# Designing a nanobody against ribosomal protein bS20

The target is bS20, a protein of the bacterial small ribosomal subunit. Its site is a helical surface that mixes hydrophobic side chains with polar and positively charged ones.

Target sequence: MANHPSALKRHRQSVKHRAQNIEMRAKVKAAIKKLKVAKKDDVANLLRQVSSLLHKAAQKGVIHKRNASRRISRLTKSTHKKAA

Starting nanobody: QVKLEESGGGLVQAGGSLRLSCAASERTVMRYEIAWFRQAPGAEREFVAVIFRFGGATYYADSVKGRFTISRDNAKVTVYLQMNNLKREDTAVYFCAVARPQASLGKPSEYAYWGQGTQVTVSS

This is the structural model for those sequences.
């Protein structure tokens, strides 16, 4: 007979993962939006926050690691263009 | 405990280049934001550049943007500052520093560990 407690545990973890993935994507989107309109004084700290969120998202498999790296690179270059 | 040692400073003519190194005593230092600051005589420490923990993200003060590049070599437990097209106003003691968690990255008071500094002097 199959082990029902093990199957139930895997199901609970799967539901929790999907909910965490949705929340993580929302956090990333919100942080990127903030960074794009940020005042100069806030750019460094917001870029730090976005890079941390993208890294965490890649670690959890919410986004591919190569995608996270590409987005961090693009955002970094964008912040370099904001000042003379 | 955690020690940071800057090296690579010296005397250079305007328009010249130097590469500064910041060697860390513990590999765990590479898990944090690491910044370069500089201090001219009689002035407060001034933010120069920071490299973030993840993805190679970086940020530069306007005065050095396009001329300086911060980078990290995790294998050598070292952070670098490549300084090109040096100007007289770049003359200062340069310090590397490790940011506290959630620090405001432009403020020296938000950094936990500092190196002893290395002198950079740019002559006319």
């Amino acid at each position: 007979m199959a082990n029902h407690p093990s199957a139930l545990k895997r199901h609970r973890q799967s539901v929790k993962h999907r909910a965490q993935n949705i929340e993580m994507r929302a956090k990333v989107k919100a942080a990127i939006k903030k960074l794009k309109v940020a005042k100069k004084d806030d750019v460094a700290n917001l870029l730090r926050q976005v890079s941390s969120l993208l890294h965490k998202a890649a670690q959890k498999g919410v986004i591919h690691k190569r995608n996270a790296s590409r987005r961090i690179s693009r955002l970094t270059k964008s912040t370099h263009k904001k000042a003379a | 405990q955690v020690k940071l040692e800057e090296s690579g400073g010296g005397l250079v003519q305007a328009g010249g280049s130097l590469r500064l190194s910041c060697a860390a005593s513990e590999r765990t230092v590479m898990r944090y934001e690491i910044a370069w600051f500089r201090q001219a005589p009689g002035a407060e420490r001034e933010f120069v550049a920071v490299i973030f923990r993840f993805g190679g993200a970086t940020y530069y003060a306007d005065s050095v943007k396009g001329r300086f590049t911060i980078s990290r070599d995790n294998a050598k437990v070292t952070v670098y500052l490549q300084m090109n097209n040096l100007k007289r106003e770049d003359t200062a003691v340069y310090f590397c520093a490790v940011a506290r968690p959630q620090a405001s990255l432009g403020k020296p008071s938000e950094y936990a560990y500092w190196g002893q500094g290395t002198q950079v002097t740019v002559s006319s």

Residues are numbered sequentially along each chain, not by an antibody scheme. Every structure and change in binding here is computed, not measured.

At the outset, the nanobody's CDR2 lays F52, F54, A57 and Y59 against the target. Its E33 forms a salt bridge with target R48, which CDR3 also contacts. Each step makes substitutions in the baseline, the best design so far, and is judged against it.

## CDR3 and the surface around target R48

Are F54→S and L105→D likely to reinforce the interaction? No, they are predicted to undermine it severely, with no reliable pose. Binder F54 covers target S51, S52 and H55, while L105 rests on target R48 and makes a backbone hydrogen bond to N45. Both replacements shed hydrophobic surface, and either could be responsible.

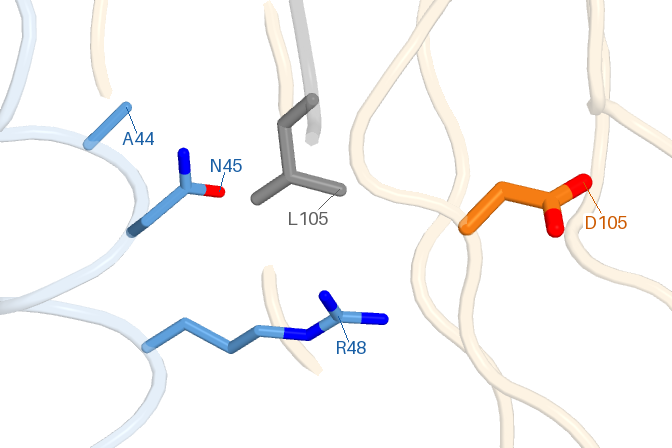
L105→D overlaid on the earlier pose near target A44, N45 and R48, with the old side chain gray, the new one orange and target residues blue. Dashes in these pictures mark polar contacts in a single prediction; the text goes by what most predictions agree on, which may be fewer bonds.

Should we expect A103→N with G106→L to boost binding? Yes, a boost is predicted. The backbone hydrogen bond at binder position 103 moves from target R48 to N45. Leucine grazes target D41 and A44, where glycine has no lasting contact. The added surface may help, though the credit cannot be divided. Both substitutions enter the baseline.

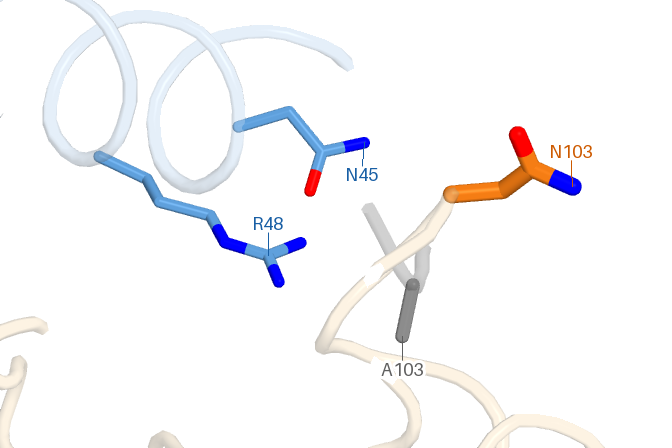
A103→N beside target N45 and R48.

How do N103→Y and L105→S look for binding? Promising: predicted binding improves. Tyrosine holds no stable contact, giving up the bond to target N45. Serine only brushes target R48, where leucine lies against A44 and R48 and bonds to N45. Binder E33 also stops packing on that arginine, but S104 gains a backbone hydrogen bond to it. These contacts do not readily explain the gain. The baseline now carries Y103, S105 and L106.

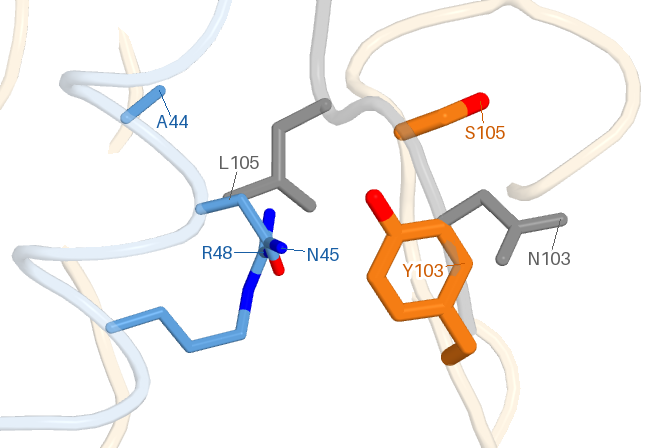
L105→S and N103→Y near target A44, N45 and R48.

## The CDR2 face and its CDR3 neighbors

Do F52→Y and Y103→N make this a weaker binder? Yes, a weaker one is predicted. Binder F52 sits against target A44, L47 and R48. Tyrosine keeps the latter two contacts and hydrogen-bonds to the backbone of A44, while the new asparagine just reaches R48. A hydroxyl may be a poor trade in this largely nonpolar spot.

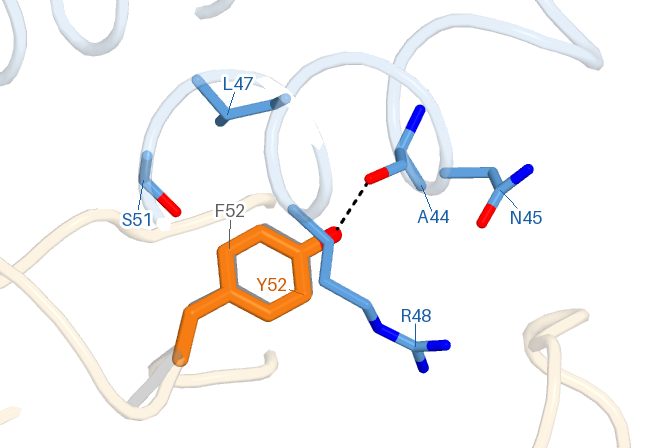
F52→Y among target A44, L47 and R48.

Does the variant with A57→G and S104→R outperform the baseline? No, it is predicted to fall far short, and its placement is uncertain. Glycine removes the methyl group that binder A57 sets against target L47, and may loosen CDR2. Arginine brings bulk and positive charge to a position whose backbone bonds to target R48. This step cannot separate the two.

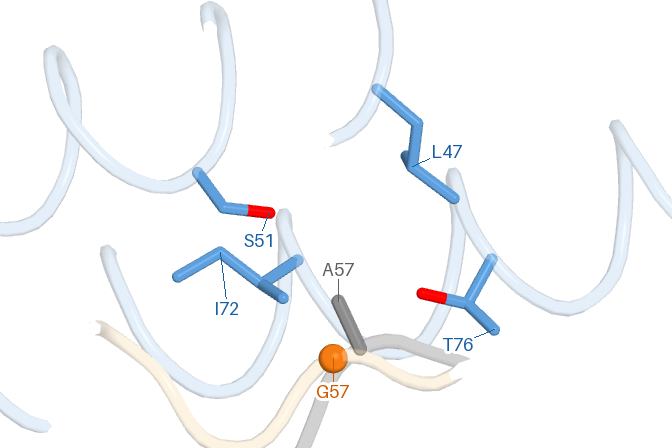
A57→G near target L47, S51, I72 and T76.

How would you characterize the impact of F52→L and F54→S on the bound state? It is greatly destabilized in the prediction, with no trustworthy arrangement left. Together the two binder rings cover the target helix from A44 to H55, and smaller side chains probably cannot replace that broad contact.

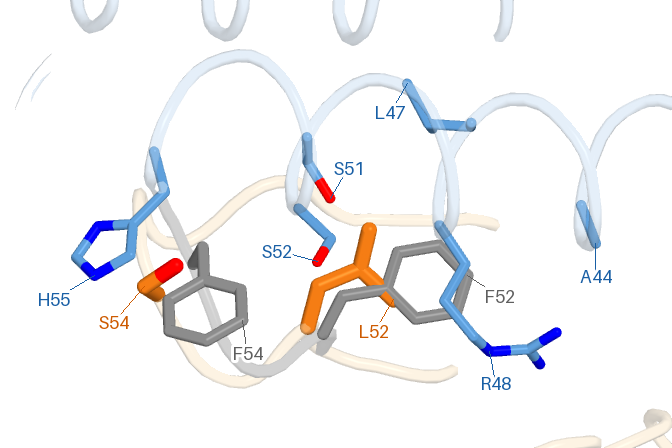
F52→L and F54→S overlaid on the earlier pose, along target A44, L47, R48, S51, S52 and H55.

Might F54→L and Y59→P reinforce the interaction? No, it is expected to suffer badly, and no clear pose emerges. Leucine is hydrophobic but offers target H55 no flat face. Proline removes the ring lying on target V43 and A44 and may also distort the binder's backbone.

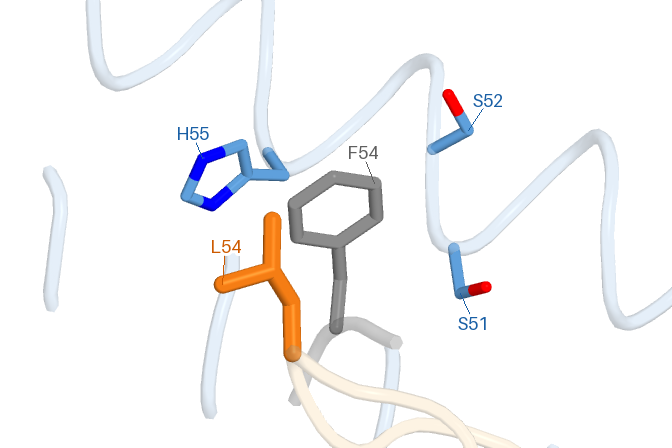
F54→L overlaid on the earlier pose beside target S51, S52 and H55.

Should we expect a boost from Y59→N and S105→L? No, expect a steep decline, with no dependable docking. Leucine replaces a serine that scarcely meets target R48, but earlier baselines dock with L105. Suspicion therefore leans toward the short, polar asparagine, an unlikely cover for target V43 and A44.

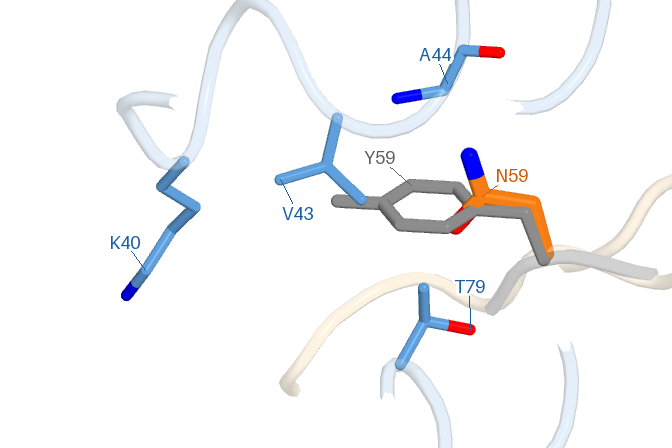
Y59→N overlaid on the earlier pose near target K40, V43, A44 and T79.

How do G55→R and Y59→L look? Very poor: predicted binding deteriorates sharply and the pose is unresolved. Binder G55 lightly touches target I72, where arginine may not fit. Leucine keeps position 59 hydrophobic, but may not cover target V43 and A44 as the ring does.

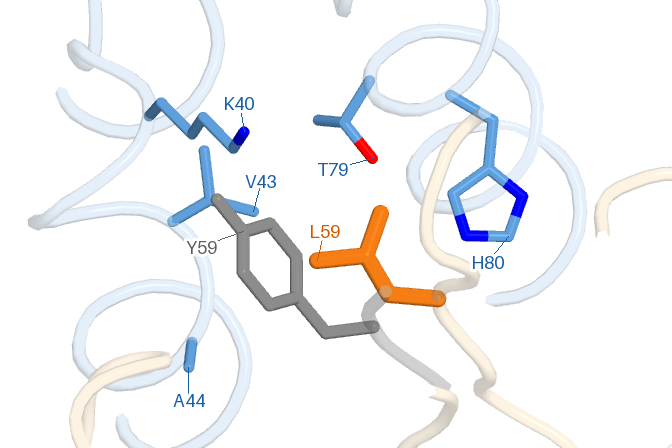
Y59→L near target V43, A44, T79 and H80.

Is the binder weaker with F54→V and S105→R? Yes, much weaker by prediction, with no settled placement. Valine is probably too short to span target S51, S52 and H55. Arginine swaps serine's light touch on target R48 for a possibly repulsive charge.

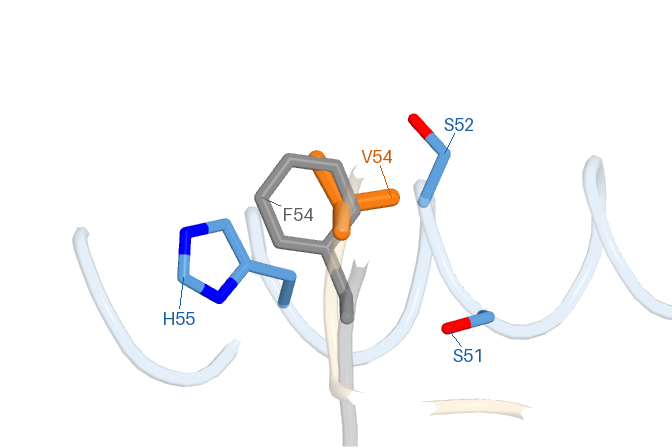
F54→V beside target S51, S52 and H55.

## Along the target helix from A44 to H55

Does the variant with S104→Y and L106→A outperform the baseline? No, it is predicted to do far worse, and cannot be placed reliably. By now binder L106 rests on target A44, which alanine may not reach. Tyrosine could also crowd the loop where S104 bonds to target R48.

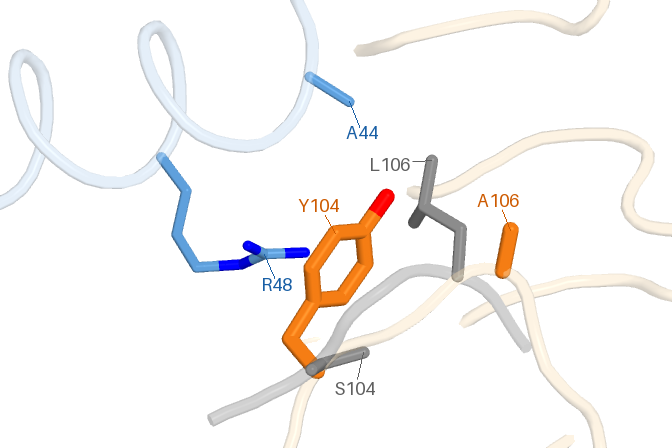
S104→Y and L106→A overlaid on the earlier pose near target A44 and R48.

What do F54→R and S104→Y do to the bound state? They are predicted to destabilize it heavily, leaving no convincing pose. The ring on target S51, S52 and H55 gives way to a flexible positive side chain, perhaps unwelcome on so basic a protein. Tyrosine again replaces the serine bonded to target R48, so the blame remains unassigned.

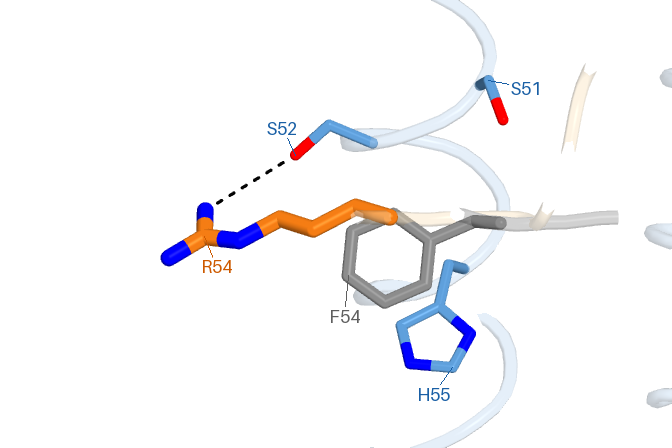
F54→R beside target S51, S52 and H55.

Are F54→E and S104→T likely to reinforce the interaction? No, they are predicted to undermine it. Glutamate retains contact with target S52 and H55, adding a hydrogen bond to S52 and a backbone one to S51. Threonine exchanges the bond to target R48 for packing against N45 and R48. Binder K65 also gains packing and a hydrogen bond at target H80. The new polar contacts may not repay the cost of taking those groups out of water.

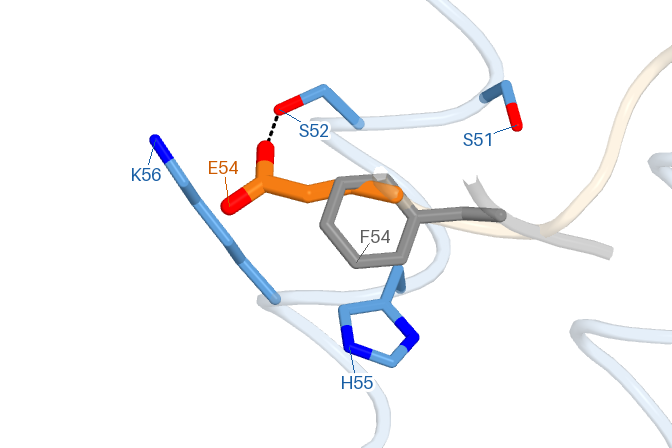
F54→E near target S51, S52, H55 and K56.

Can we expect F54→L and L106→I to boost binding? No, a large decline is expected, with no credible pose. Both substitutions look mild, yet one removes the ring over target S51, S52 and H55, and the other shifts the branching of the side chain on target A44. Shape seems to matter beyond hydrophobicity.

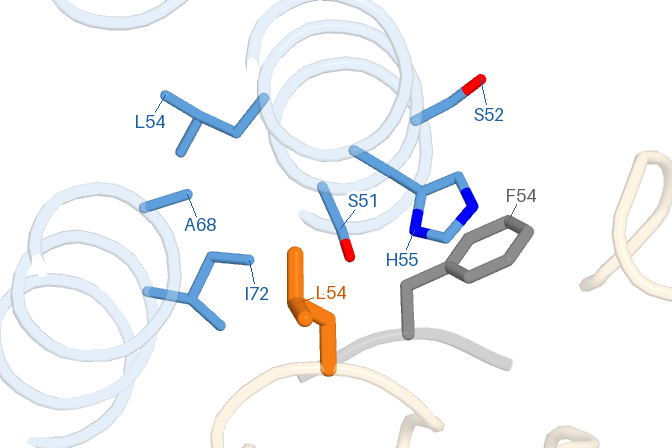
The binder's F54→L near target S51, S52, H55 and I72.

How do S104→T and S105→D look for binding? Poor: predicted binding deteriorates greatly. Threonine keeps the backbone bond to target R48, while aspartate loses serine's faint contact and forms no lasting salt bridge despite its charge. Such small contact changes leave the size of the drop unexplained.

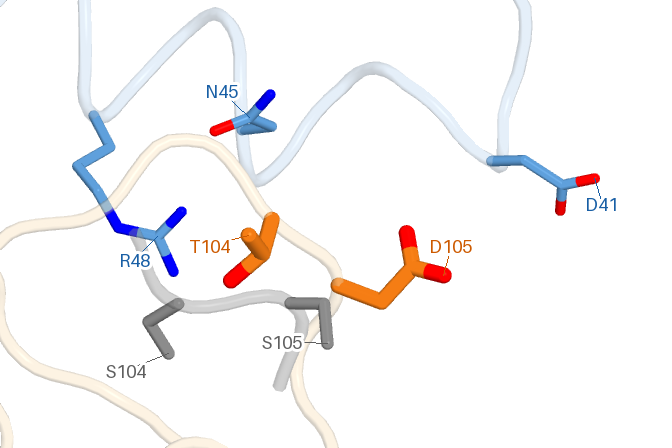
S104→T and S105→D near target D41, N45 and R48, with the old binder overlaid on the new pose.

Do F52→L and S104→D weaken the binder? Yes, severely in the prediction, which offers no reliable complex. Leucine may underfill the space against target A44, L47 and R48. Binder S104 bonds to R48 through backbone, so adding a negative side chain need not help.

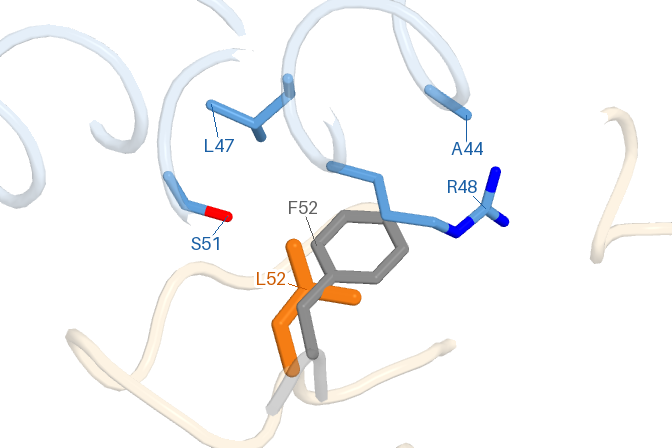
F52→L overlaid on the earlier pose among target A44, L47, R48 and S51.

## The CDR3 loop facing target N45 and R48

Does the variant with Y103→R and L106→F outperform the baseline? No, it is predicted to underperform. Arginine grazes target R48, where tyrosine has no stable partner, bringing like charges close. Phenylalanine lies on target A44 just as leucine does, so its extra size gains no new partner.

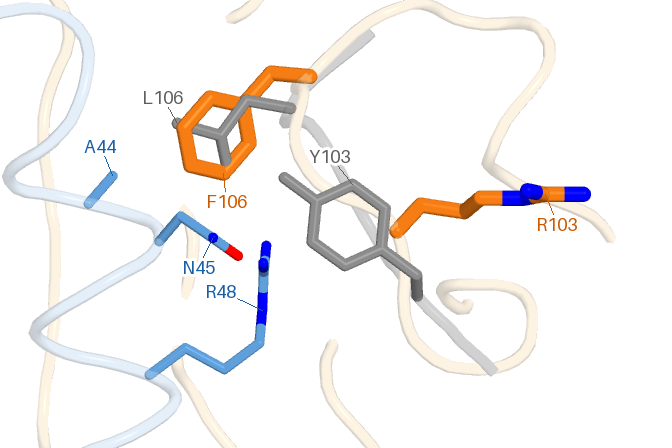
L106→F and Y103→R near target A44, N45 and R48.

How do Y103→F and S105→Y affect the bound state? It is predicted to be strongly destabilized. Phenylalanine gains a backbone bond to target N45, and the new tyrosine packs against and hydrogen-bonds to target R48, which serine only skims. However, binder S104 loses its bond to R48, and L106 leaves target A44. The bulky ring at 105 may win its contacts by displacing its neighbors.

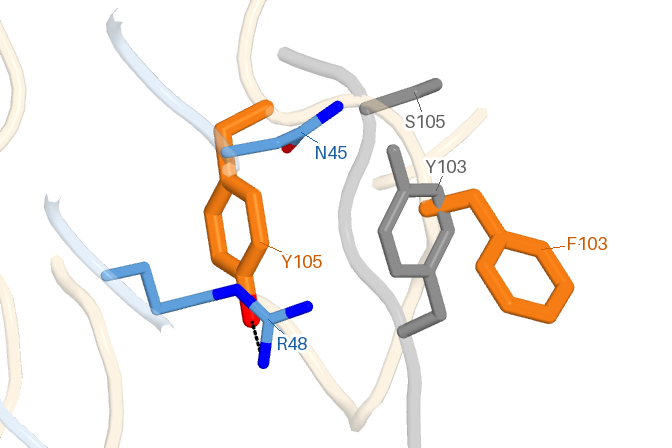
S105→Y and Y103→F beside target N45 and R48.

Are Y103→N and S104→R likely to reinforce the interaction? Yes, reinforcement is predicted. Replacing a tyrosine with no steady partner, asparagine packs against target R48 and hydrogen-bonds to it, including through backbone. R104 gives up serine's bond and only skims target N45, R48 and Q49, but binder S105 picks up a backbone bond to R48. The loop appears to settle more closely around that arginine.

Both substitutions are kept. Each also occurs in an earlier losing pair, so either those partners, F52→Y and A57→G, do the harm, or these two need each other.

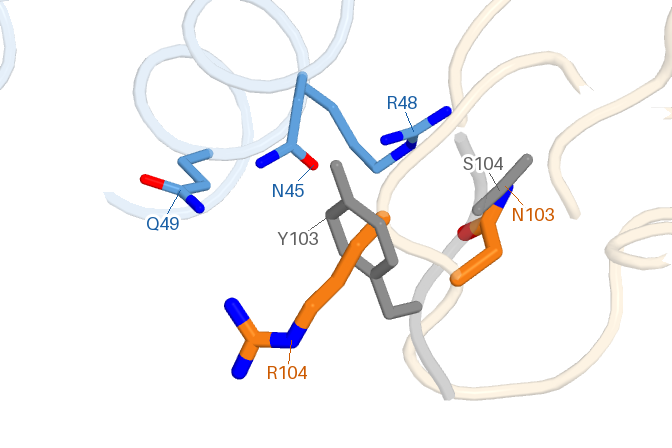
S104→R and Y103→N near target N45, R48 and Q49, with the old binder overlaid on the new pose.

## What the target wants

That step gives the best design overall, with a confidently modeled interface and far better predicted binding than the start. Its net substitutions are A103→N, S104→R, L105→S and G106→L, all in CDR3.

Final nanobody: QVKLEESGGGLVQAGGSLRLSCAASERTVMRYEIAWFRQAPGAEREFVAVIFRFGGATYYADSVKGRFTISRDNAKVTVYLQMNNLKREDTAVYFCAVARPQNRSLKPSEYAYWGQGTQVTVSS

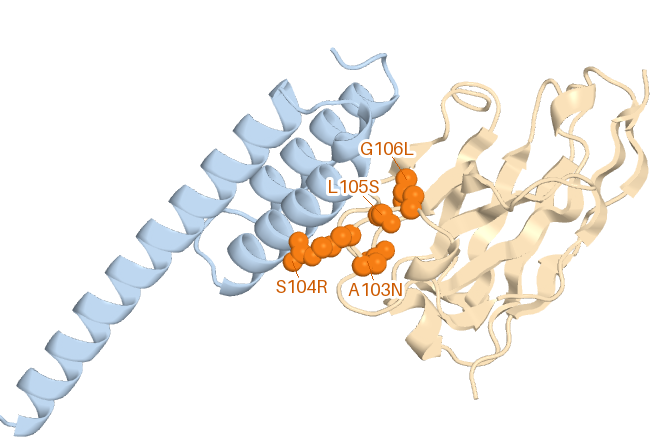
The final complex, with the target pale blue, the binder pale orange and side chains that differ from the start as orange spheres.

Because substitutions always come in pairs, preferences at single positions are inferences. The predictions favor keeping the binder's aromatic CDR2 face: F52 on target A44, L47 and R48, F54 on target S51, S52 and H55, and Y59 on target V43, A44 and T79. Every variant replacing one of these rings ranks lower. Nearby, the favored design keeps G55 small and A57 against target L47. Binder T58, Y60 and K65 engage target H80, while D62 pairs with target K40.

Around target R48, the predictions favor a salt bridge from binder E33 and hydrogen bonds from polar N103 and the backbone of a small S105. Arginine suits position 104 alongside N103, and leucine at 106 covers target A44. They argue against removing the CDR2 rings, putting charge or a bulky ring at 105, and accepting a new hydrogen bond at the expense of existing packing.